# Side-chain swaps in a minibinder directed at Granulicella FliS

The target was the flagellar protein FliS from Granulicella: MTNLASLEYRRAATQQASVVGLVIALHDTLIGNLKRAADAMDRNDIATRCDQLIHGFKVITQLEAMLDRNNGGAAAVSIERFYKHVRAQMLNAQFKLDPAILRDQVRVVMEVRQAWQQVDSAPMEARRTQPNYPSAPVEILQPIETEAHTSFSCSG

The starting design was a minibinder of 68 residues: MSDKELLREIVKEFARKSIFGLHMPPHFEKNEDEYAEVVREAREEGLSVEEISERVKQKNYVAMKKAI

Computed backbone of the complex, before any changes:
Amino acid sequence: MTNLASLEYRRAATQQASVVGLVIALHDTLIGNLKRAADAMDRNDIATRCDQLIHGFKVITQLEAMLDRNNGGAAAVSIERFYKHVRAQMLNAQFKLDPAILRDQVRVVMEVRQAWQQVDSAPMEARRTQPNYPSAPVEILQPIETEAHTSFSCSG
Amino acid sequence: MSDKELLREIVKEFARKSIFGLHMPPHFEKNEDEYAEVVREAREEGLSVEEISERVKQKNYVAMKKAI
């Protein structure tokens, strides 16, 4: 067994990591959180509902943190407005205990996830538009959340 | 119909059909000249309104990629 083949595979996977791919994965995670929270609302499972919504809020915070607000221009502003809309609807669903609001957000986030997938396949300045991020960018998945998290009140 | 007028109709329809399109009009307004050029080039190629709409969406996707 040669270490060259193993090293080549690992380097290729690291070099192919993309910011858009991470954004899509975060949307898929958020969709899962919303679906499970809605299902938990249906069965009055308070612990699961709260846990899933807390995780969903962390995901949205990470998505917002990935936007280049200073250099991303009007597109970054528009996308930020969308994420704020989703956050507002998640809060509304929590206050009303209304799973339909969460399921509506699943459809909405899926629609935008499809748009990000089109971005991933769109022609542009070829390979230059995907910065080389570290493998498994843990810091992207660990937003600074403690103060915002404790201000999120979860009730049954 | 001018290129900018056609662009505005395309954006209005995009906003009507999808929540993502609903949130993007400020981007199109801020970058109207760049998007109107896409419309102008596509019309010179003889593309249909639907094909022109796809070209506009593709430029929007490129801009989204630059926003991250």

The site was a largely helical surface of FliS. The binder's second helix lay along target residues A74 to H85 and V108 to A115. Its third helix and C-terminus met a hydrophobic patch formed by target V19, V20, I79, W116 and V119, and reached the loop at target D68. All structures and binding outcomes described here were computed, and none was checked by experiment. Each variant was made from, and compared with, the best design so far, called the working design.

## K17E/A67L

The swaps K17E/A67L greatly reduced predicted binding. Binder K17, in the first helix, had only grazed target E111, whereas binder A67 had rested against target A75 and A76 and formed a main-chain hydrogen bond with target D68. The variant could not be placed reliably. Leucine may have crowded that close approach, or glutamate may have repelled target E111, but the effects were not separated.

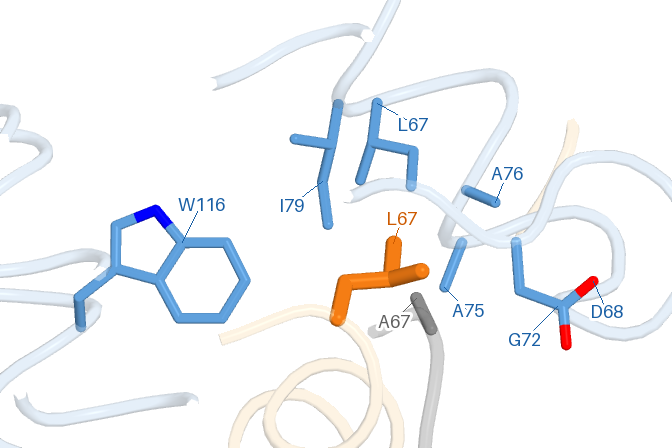
A67L is overlaid on the earlier pose near target D68, A75 and A76, with the old side chain gray, the new one orange and target residues blue. Dashes in these pictures mark polar contacts in a single prediction; some don't hold up in repeat predictions, and the text doesn't count them.

## Y61F/V62A

Predicted binding was also sharply reduced by Y61F/V62A, in the third helix. Binder Y61 had lain against target A115, Q118 and V119, while V62 had no consistent partner. The swaps removed a hydroxyl group and some hydrophobic bulk, and without a dependable model of the complex it was unclear which loss mattered.

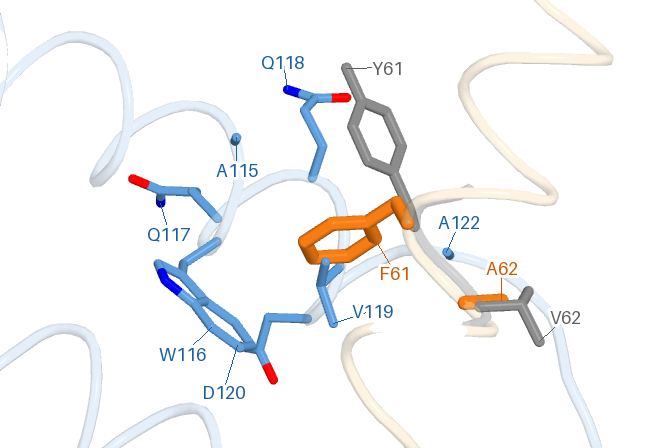
Y61F/V62A is superimposed on the earlier pose beside target A115, Q118 and V119.

## K65H

On its own, K65H caused a large reduction in predicted binding. The lysine had extended from the third helix across target V20, V119 and M124, and no convincing bound arrangement emerged with histidine. A short, rigid ring was probably a poor substitute for the flexible hydrocarbon stem of lysine on this nonpolar surface.

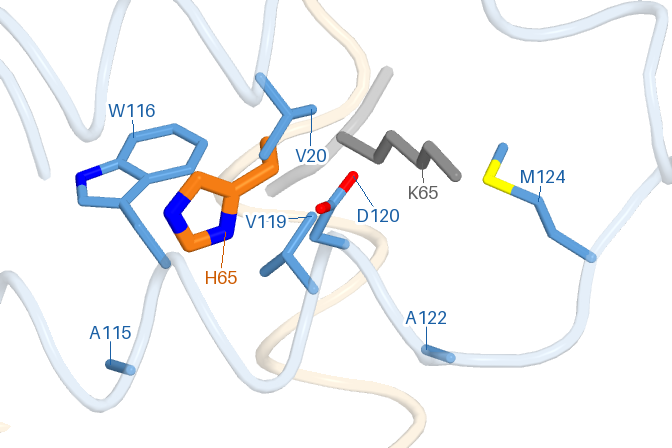
K65H is laid onto the earlier pose among target V20, V119 and M124.

## F20I/H27Y/K65D

Combining F20I/H27Y/K65D strongly reduced predicted binding. In the second helix, F20 had covered target V112 and A115, and H27 had touched target A74 and A75. The variant's position was uncertain. Aspartate at binder position 65, like histidine, lacked the reach of lysine, although either accompanying swap could have contributed.

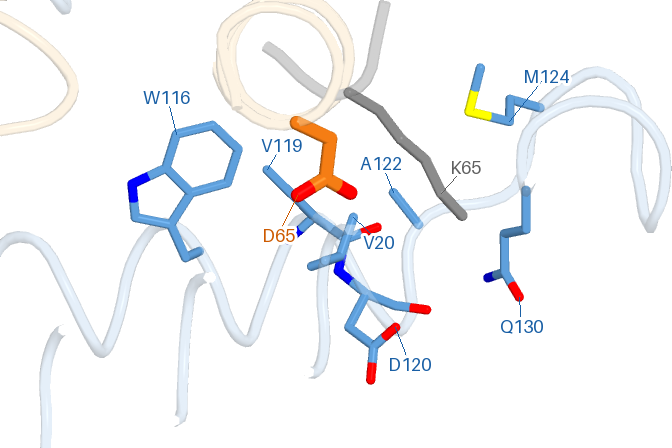
K65D is overlaid on the earlier pose near target V20, V119 and D120.

## I19V/Y61H

With I19V/Y61H, predicted binding was essentially unchanged. Binder V19 kept the contact with target V108 and added target F82 and H85, but lost the backbone hydrogen bond to target E111. Binder H61 still met target Q118 and V119, although both it and binder M64 lost touch with target A115. The smaller side chains seemed to be tolerated, and the starting sequence remained the working design.

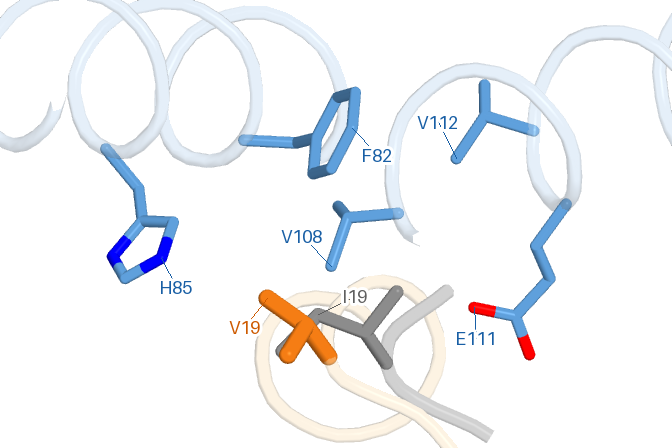
I19V is shown with target F82, H85, V108 and E111.

## F20M/A63G

The pair F20M/A63G improved predicted binding. Methionine covered target V112 and A115, as phenylalanine had, and binder residue 63 only brushed target A75 before and after. A flexible methionine might have fitted these small nonpolar residues more comfortably, but the contacts did not reveal which swap helped. Both entered the working design.

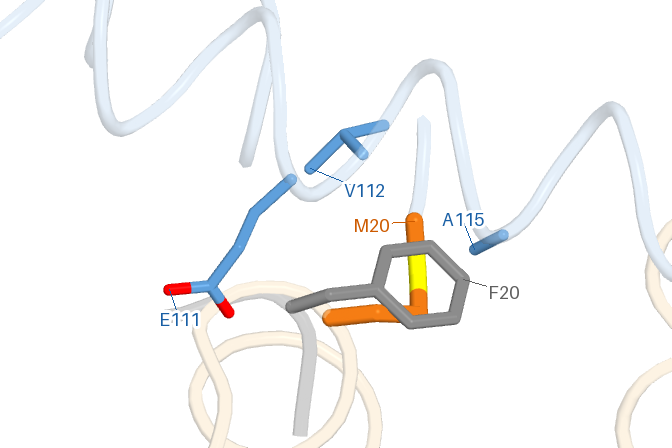
F20M is shown beside target E111, V112 and A115.

## L22I

Predicted binding was reduced by the conservative swap L22I. Neither side chain at this second-helix position made a lasting contact with FliS, so the interface offered no explanation. Isoleucine branches next to the backbone and generally suits helices less well than leucine, which may have mattered here.

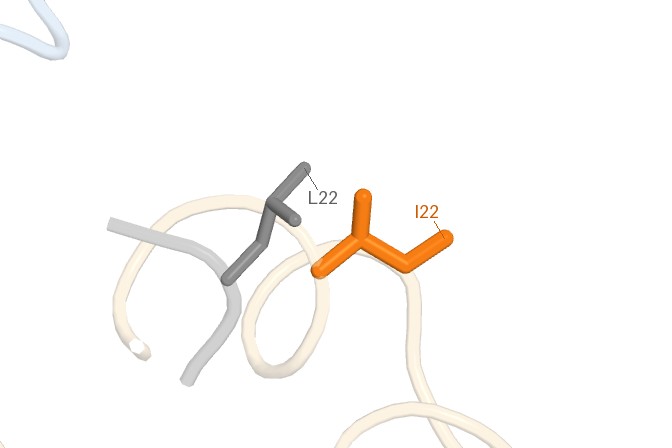
L22I is shown with no target residue near enough to be drawn.

## H27Y

Tested alone, H27Y reduced predicted binding. In the working design, the histidine lay against target A74 and A75 and made a backbone hydrogen bond with target S78. The tyrosine variant had no well-defined placement, possibly because its longer side chain fitted poorly so near the target helix.

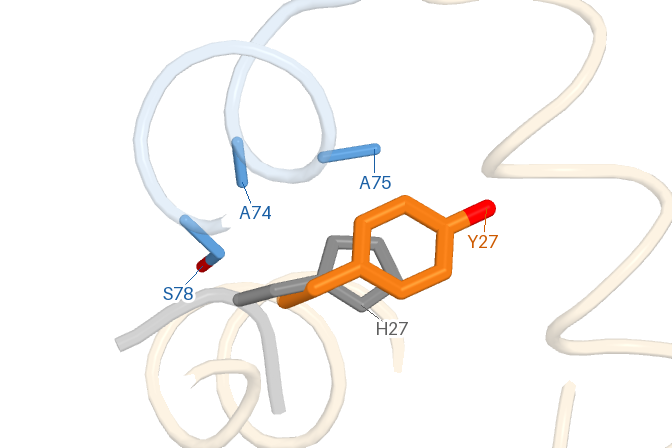
H27Y appears next to target A74, A75 and S78.

## G63L/M64F/I68W

A large reduction in predicted binding followed G63L/M64F/I68W. Binder M64 had nestled among target I79, A115, W116 and V119, and the terminal I68 among target V19, V20, V23 and W116, while binder G63 scarcely reached target A75. No trustworthy complex was obtained. Every swap added bulk, which suggested overpacking without identifying the residue responsible.

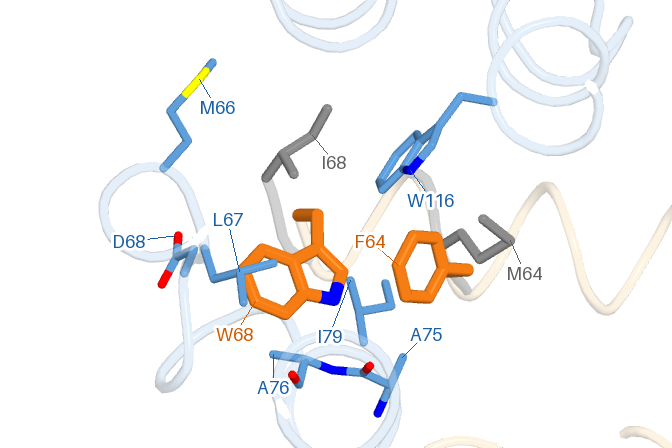
M64F/I68W is superimposed on the earlier pose near target A76, I79 and W116.

## S18W

The swap S18W reduced predicted binding. The serine, in the loop before the second helix, had made only glancing contact with target E111, and the variant's binding mode was unresolved. A large indole may have suited neither the loop's shape nor the acidic target residue beside it.

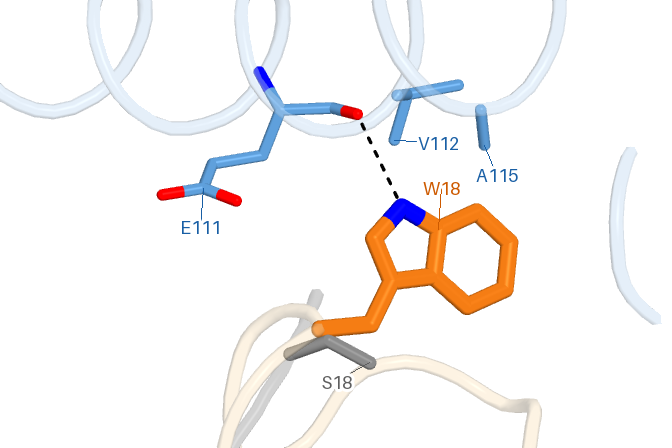
S18W is shown near target E111, V112 and A115.

## A67E

Predicted binding was greatly reduced by A67E. The alanine had sat against target A75 and A76 with its backbone bonded to that of target D68, whereas the glutamate variant found no reliable position. A longer, charged side chain was probably hard to accommodate in this close, largely nonpolar space next to an aspartate.

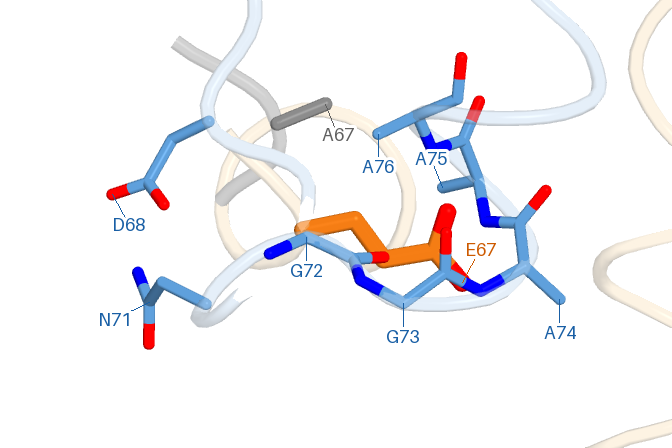
A67E is laid onto the earlier pose beside target D68, A75 and A76.

## H23F

Introducing H23F into the second helix improved predicted binding. Phenylalanine preserved the histidine's packing against target F82 and H85 and its backbone hydrogen bond with target S78. It also engaged target R81, through both packing and a backbone hydrogen bond. A nonpolar ring plausibly made a better partner for the aromatic residues and the arginine's hydrocarbon stem. The swap was carried forward.

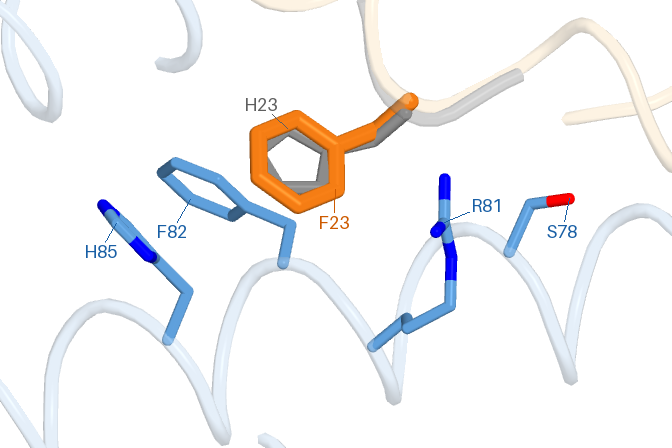
H23F is shown among target S78, R81, F82 and H85.

## V62F

The V62F variant showed a steep reduction in predicted binding. Binder V62 touched target E125 in the working design, but with phenylalanine the complex could not be modelled with confidence. The ring may have interfered with that stretch of FliS, although such a peripheral contact hardly explained the size of the loss.

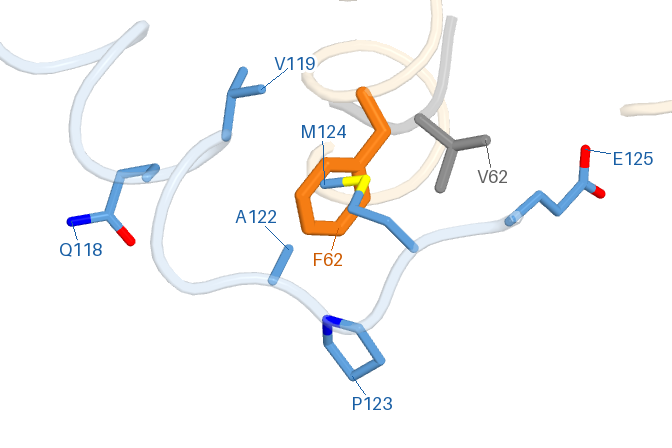
V62F is overlaid on the earlier pose near target P123, M124 and E125.

## L22K

Predicted binding was greatly improved by L22K. Like leucine, the lysine had no persistent target contact, and elsewhere a salt bridge between binder K66 and target E125 disappeared. The contacts therefore did not account for the gain. One interpretation, consistent with L22I, was that this position preferred a polar, helix-compatible residue to a hydrophobic one. L22K joined the working design.

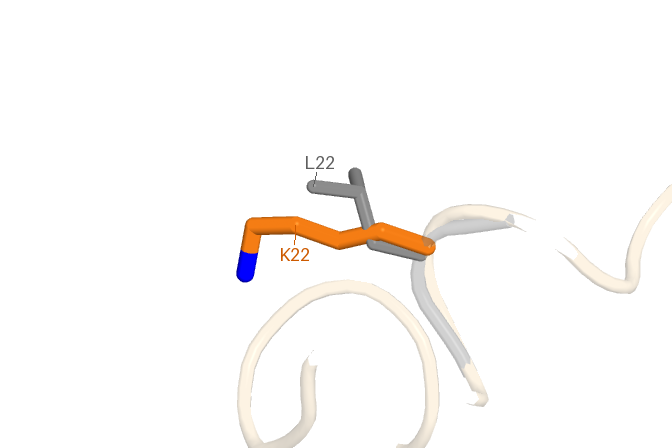
L22K is shown without target residues, none being close enough to draw.

## G63A/K65R

Together, G63A/K65R left predicted binding about unchanged. The restored alanine skimmed target A75, as glycine had. Arginine stayed against target V119 and M124, left target V20, and formed hydrogen bonds to the backbone of target V119 and A122. Meanwhile, binder K66 lost its main-chain bond with target G72. A long, positive side chain appeared acceptable at position 65, but the pair was not adopted.

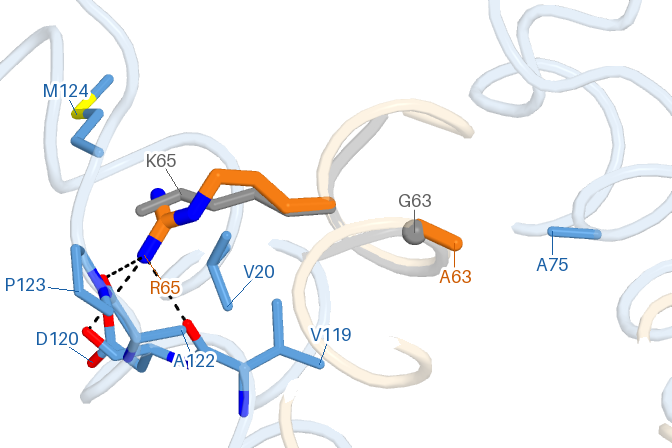
G63A/K65R is shown with target A75, V119, A122 and M124.

## N60L/G63A/K65R

The combination N60L/G63A/K65R improved predicted binding. Binder R65 lay against target V20 and V119 and again bonded to the backbone of target V119 and A122, while binder A63 remained marginal. Binder M24 shifted from target A75 to target I79, and binder A67 also lost contact with target A75.

Only N60L distinguished this variant from the preceding one, so it appeared to supply the gain in this background. Neither asparagine nor leucine steadily touched FliS there, suggesting an indirect effect, perhaps a more stable third helix. All three swaps were kept.

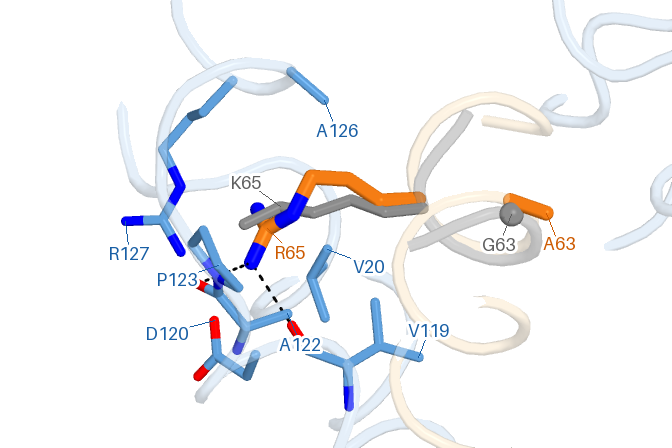
G63A/K65R is shown with target V20, V119, D120 and A122.

## I19V/I68V

No appreciable change in predicted binding came from I19V/I68V. Binder V19 reproduced the isoleucine's contacts with target F82, V108, E111 and V112. Binder V68 retained target V19, V23 and W116, but lost target V20 and a backbone hydrogen bond with target Q130. Slightly smaller branched side chains seemed sufficient, although the working design kept both isoleucines.

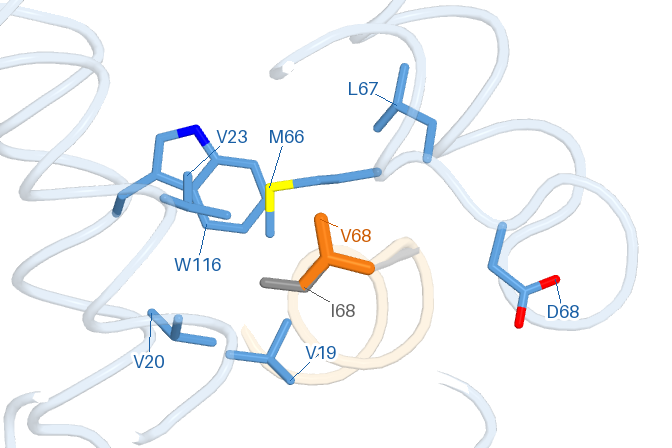
I68V is shown near target V19, V20, V23 and W116, with the old binder laid onto the new pose.

## M64Y

The single swap M64Y severely reduced predicted binding. Methionine had reached target I79, W116 and V119, whereas tyrosine kept the latter residues but lost I79. This hydrophobic patch probably accommodated a pliable chain better than a rigid ring bearing a polar hydroxyl.

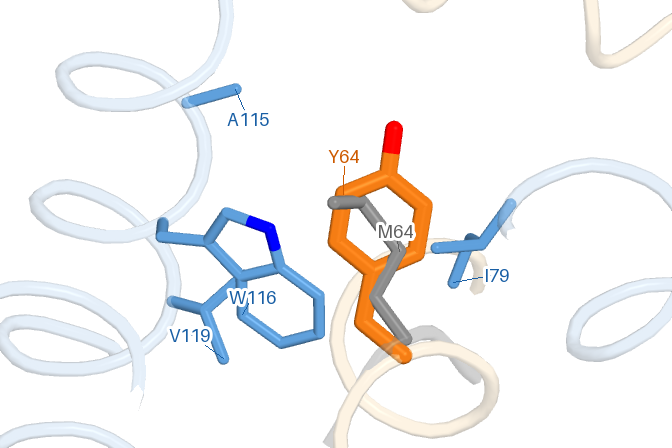
M64Y appears among target I79, A115, W116 and V119.

## M64Y/A67V

Predicted binding was likewise greatly reduced by M64Y/A67V. Here the tyrosine met target I79, A115, W116 and V119. The valine kept the main-chain bond with target D68 and extended its packing from target A76 to A75, I79 and W116. Elsewhere, binder M20 gained a backbone hydrogen bond with target E111, and binder I19 lost target V112. The broader contacts did not rescue M64Y and may have reflected crowding. Neither swap was retained.

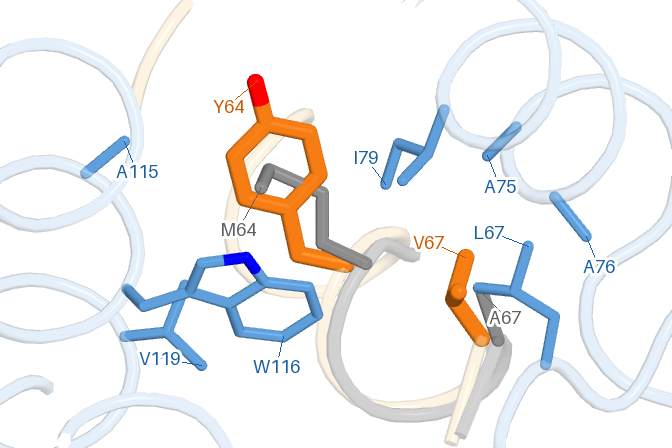
M64Y/A67V is shown with target A75, A76, I79 and W116.

## The final design and the preferences of FliS

The best design carried F20M/L22K/H23F/N60L/K65R, with position 63 back at alanine, and its predicted binding was greatly improved over the start. Its interface was modelled with confidence, and its sequence was: MSDKELLREIVKEFARKSIMGKFMPPHFEKNEDEYAEVVREAREEGLSVEEISERVKQKLYVAMRKAI

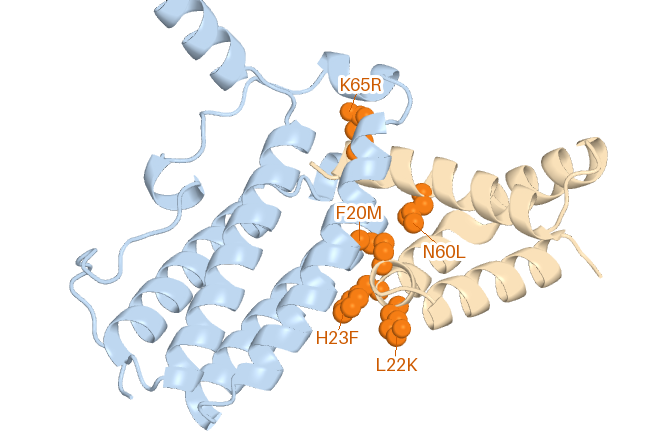
The whole final complex is shown with the target pale blue, the binder pale orange and the side chains that differ from the start as orange spheres.

Along the binder's second helix, the predictions favored nonpolar side chains: isoleucine or valine at 19 against target F82 and V108, and phenylalanine at 23 against target R81, F82 and H85. Methionine at 20 covered target V112, although its benefit was never isolated. Histidine was preferred to tyrosine at 27, beside target A74 and A75.

Toward the C-terminus, they favored flexible methionine at 64 against target I79, W116 and V119, and lysine or arginine at 65 across target V20 and V119. Alanine suited position 67, where the backbone bonded to target D68. Tyrosine or histidine served at 61 beside target Q118 and V119, as did isoleucine or valine at 68 against target V19, V23 and W116.

Away from direct contact, the predictions favored lysine at 22 and leucine at 60. They disfavored large aromatic residues at 18, 62 and 64, histidine at 65 and glutamate at 67. Overall, they favored closely fitting side chains, and added bulk or additional contacts did not by themselves improve predicted binding.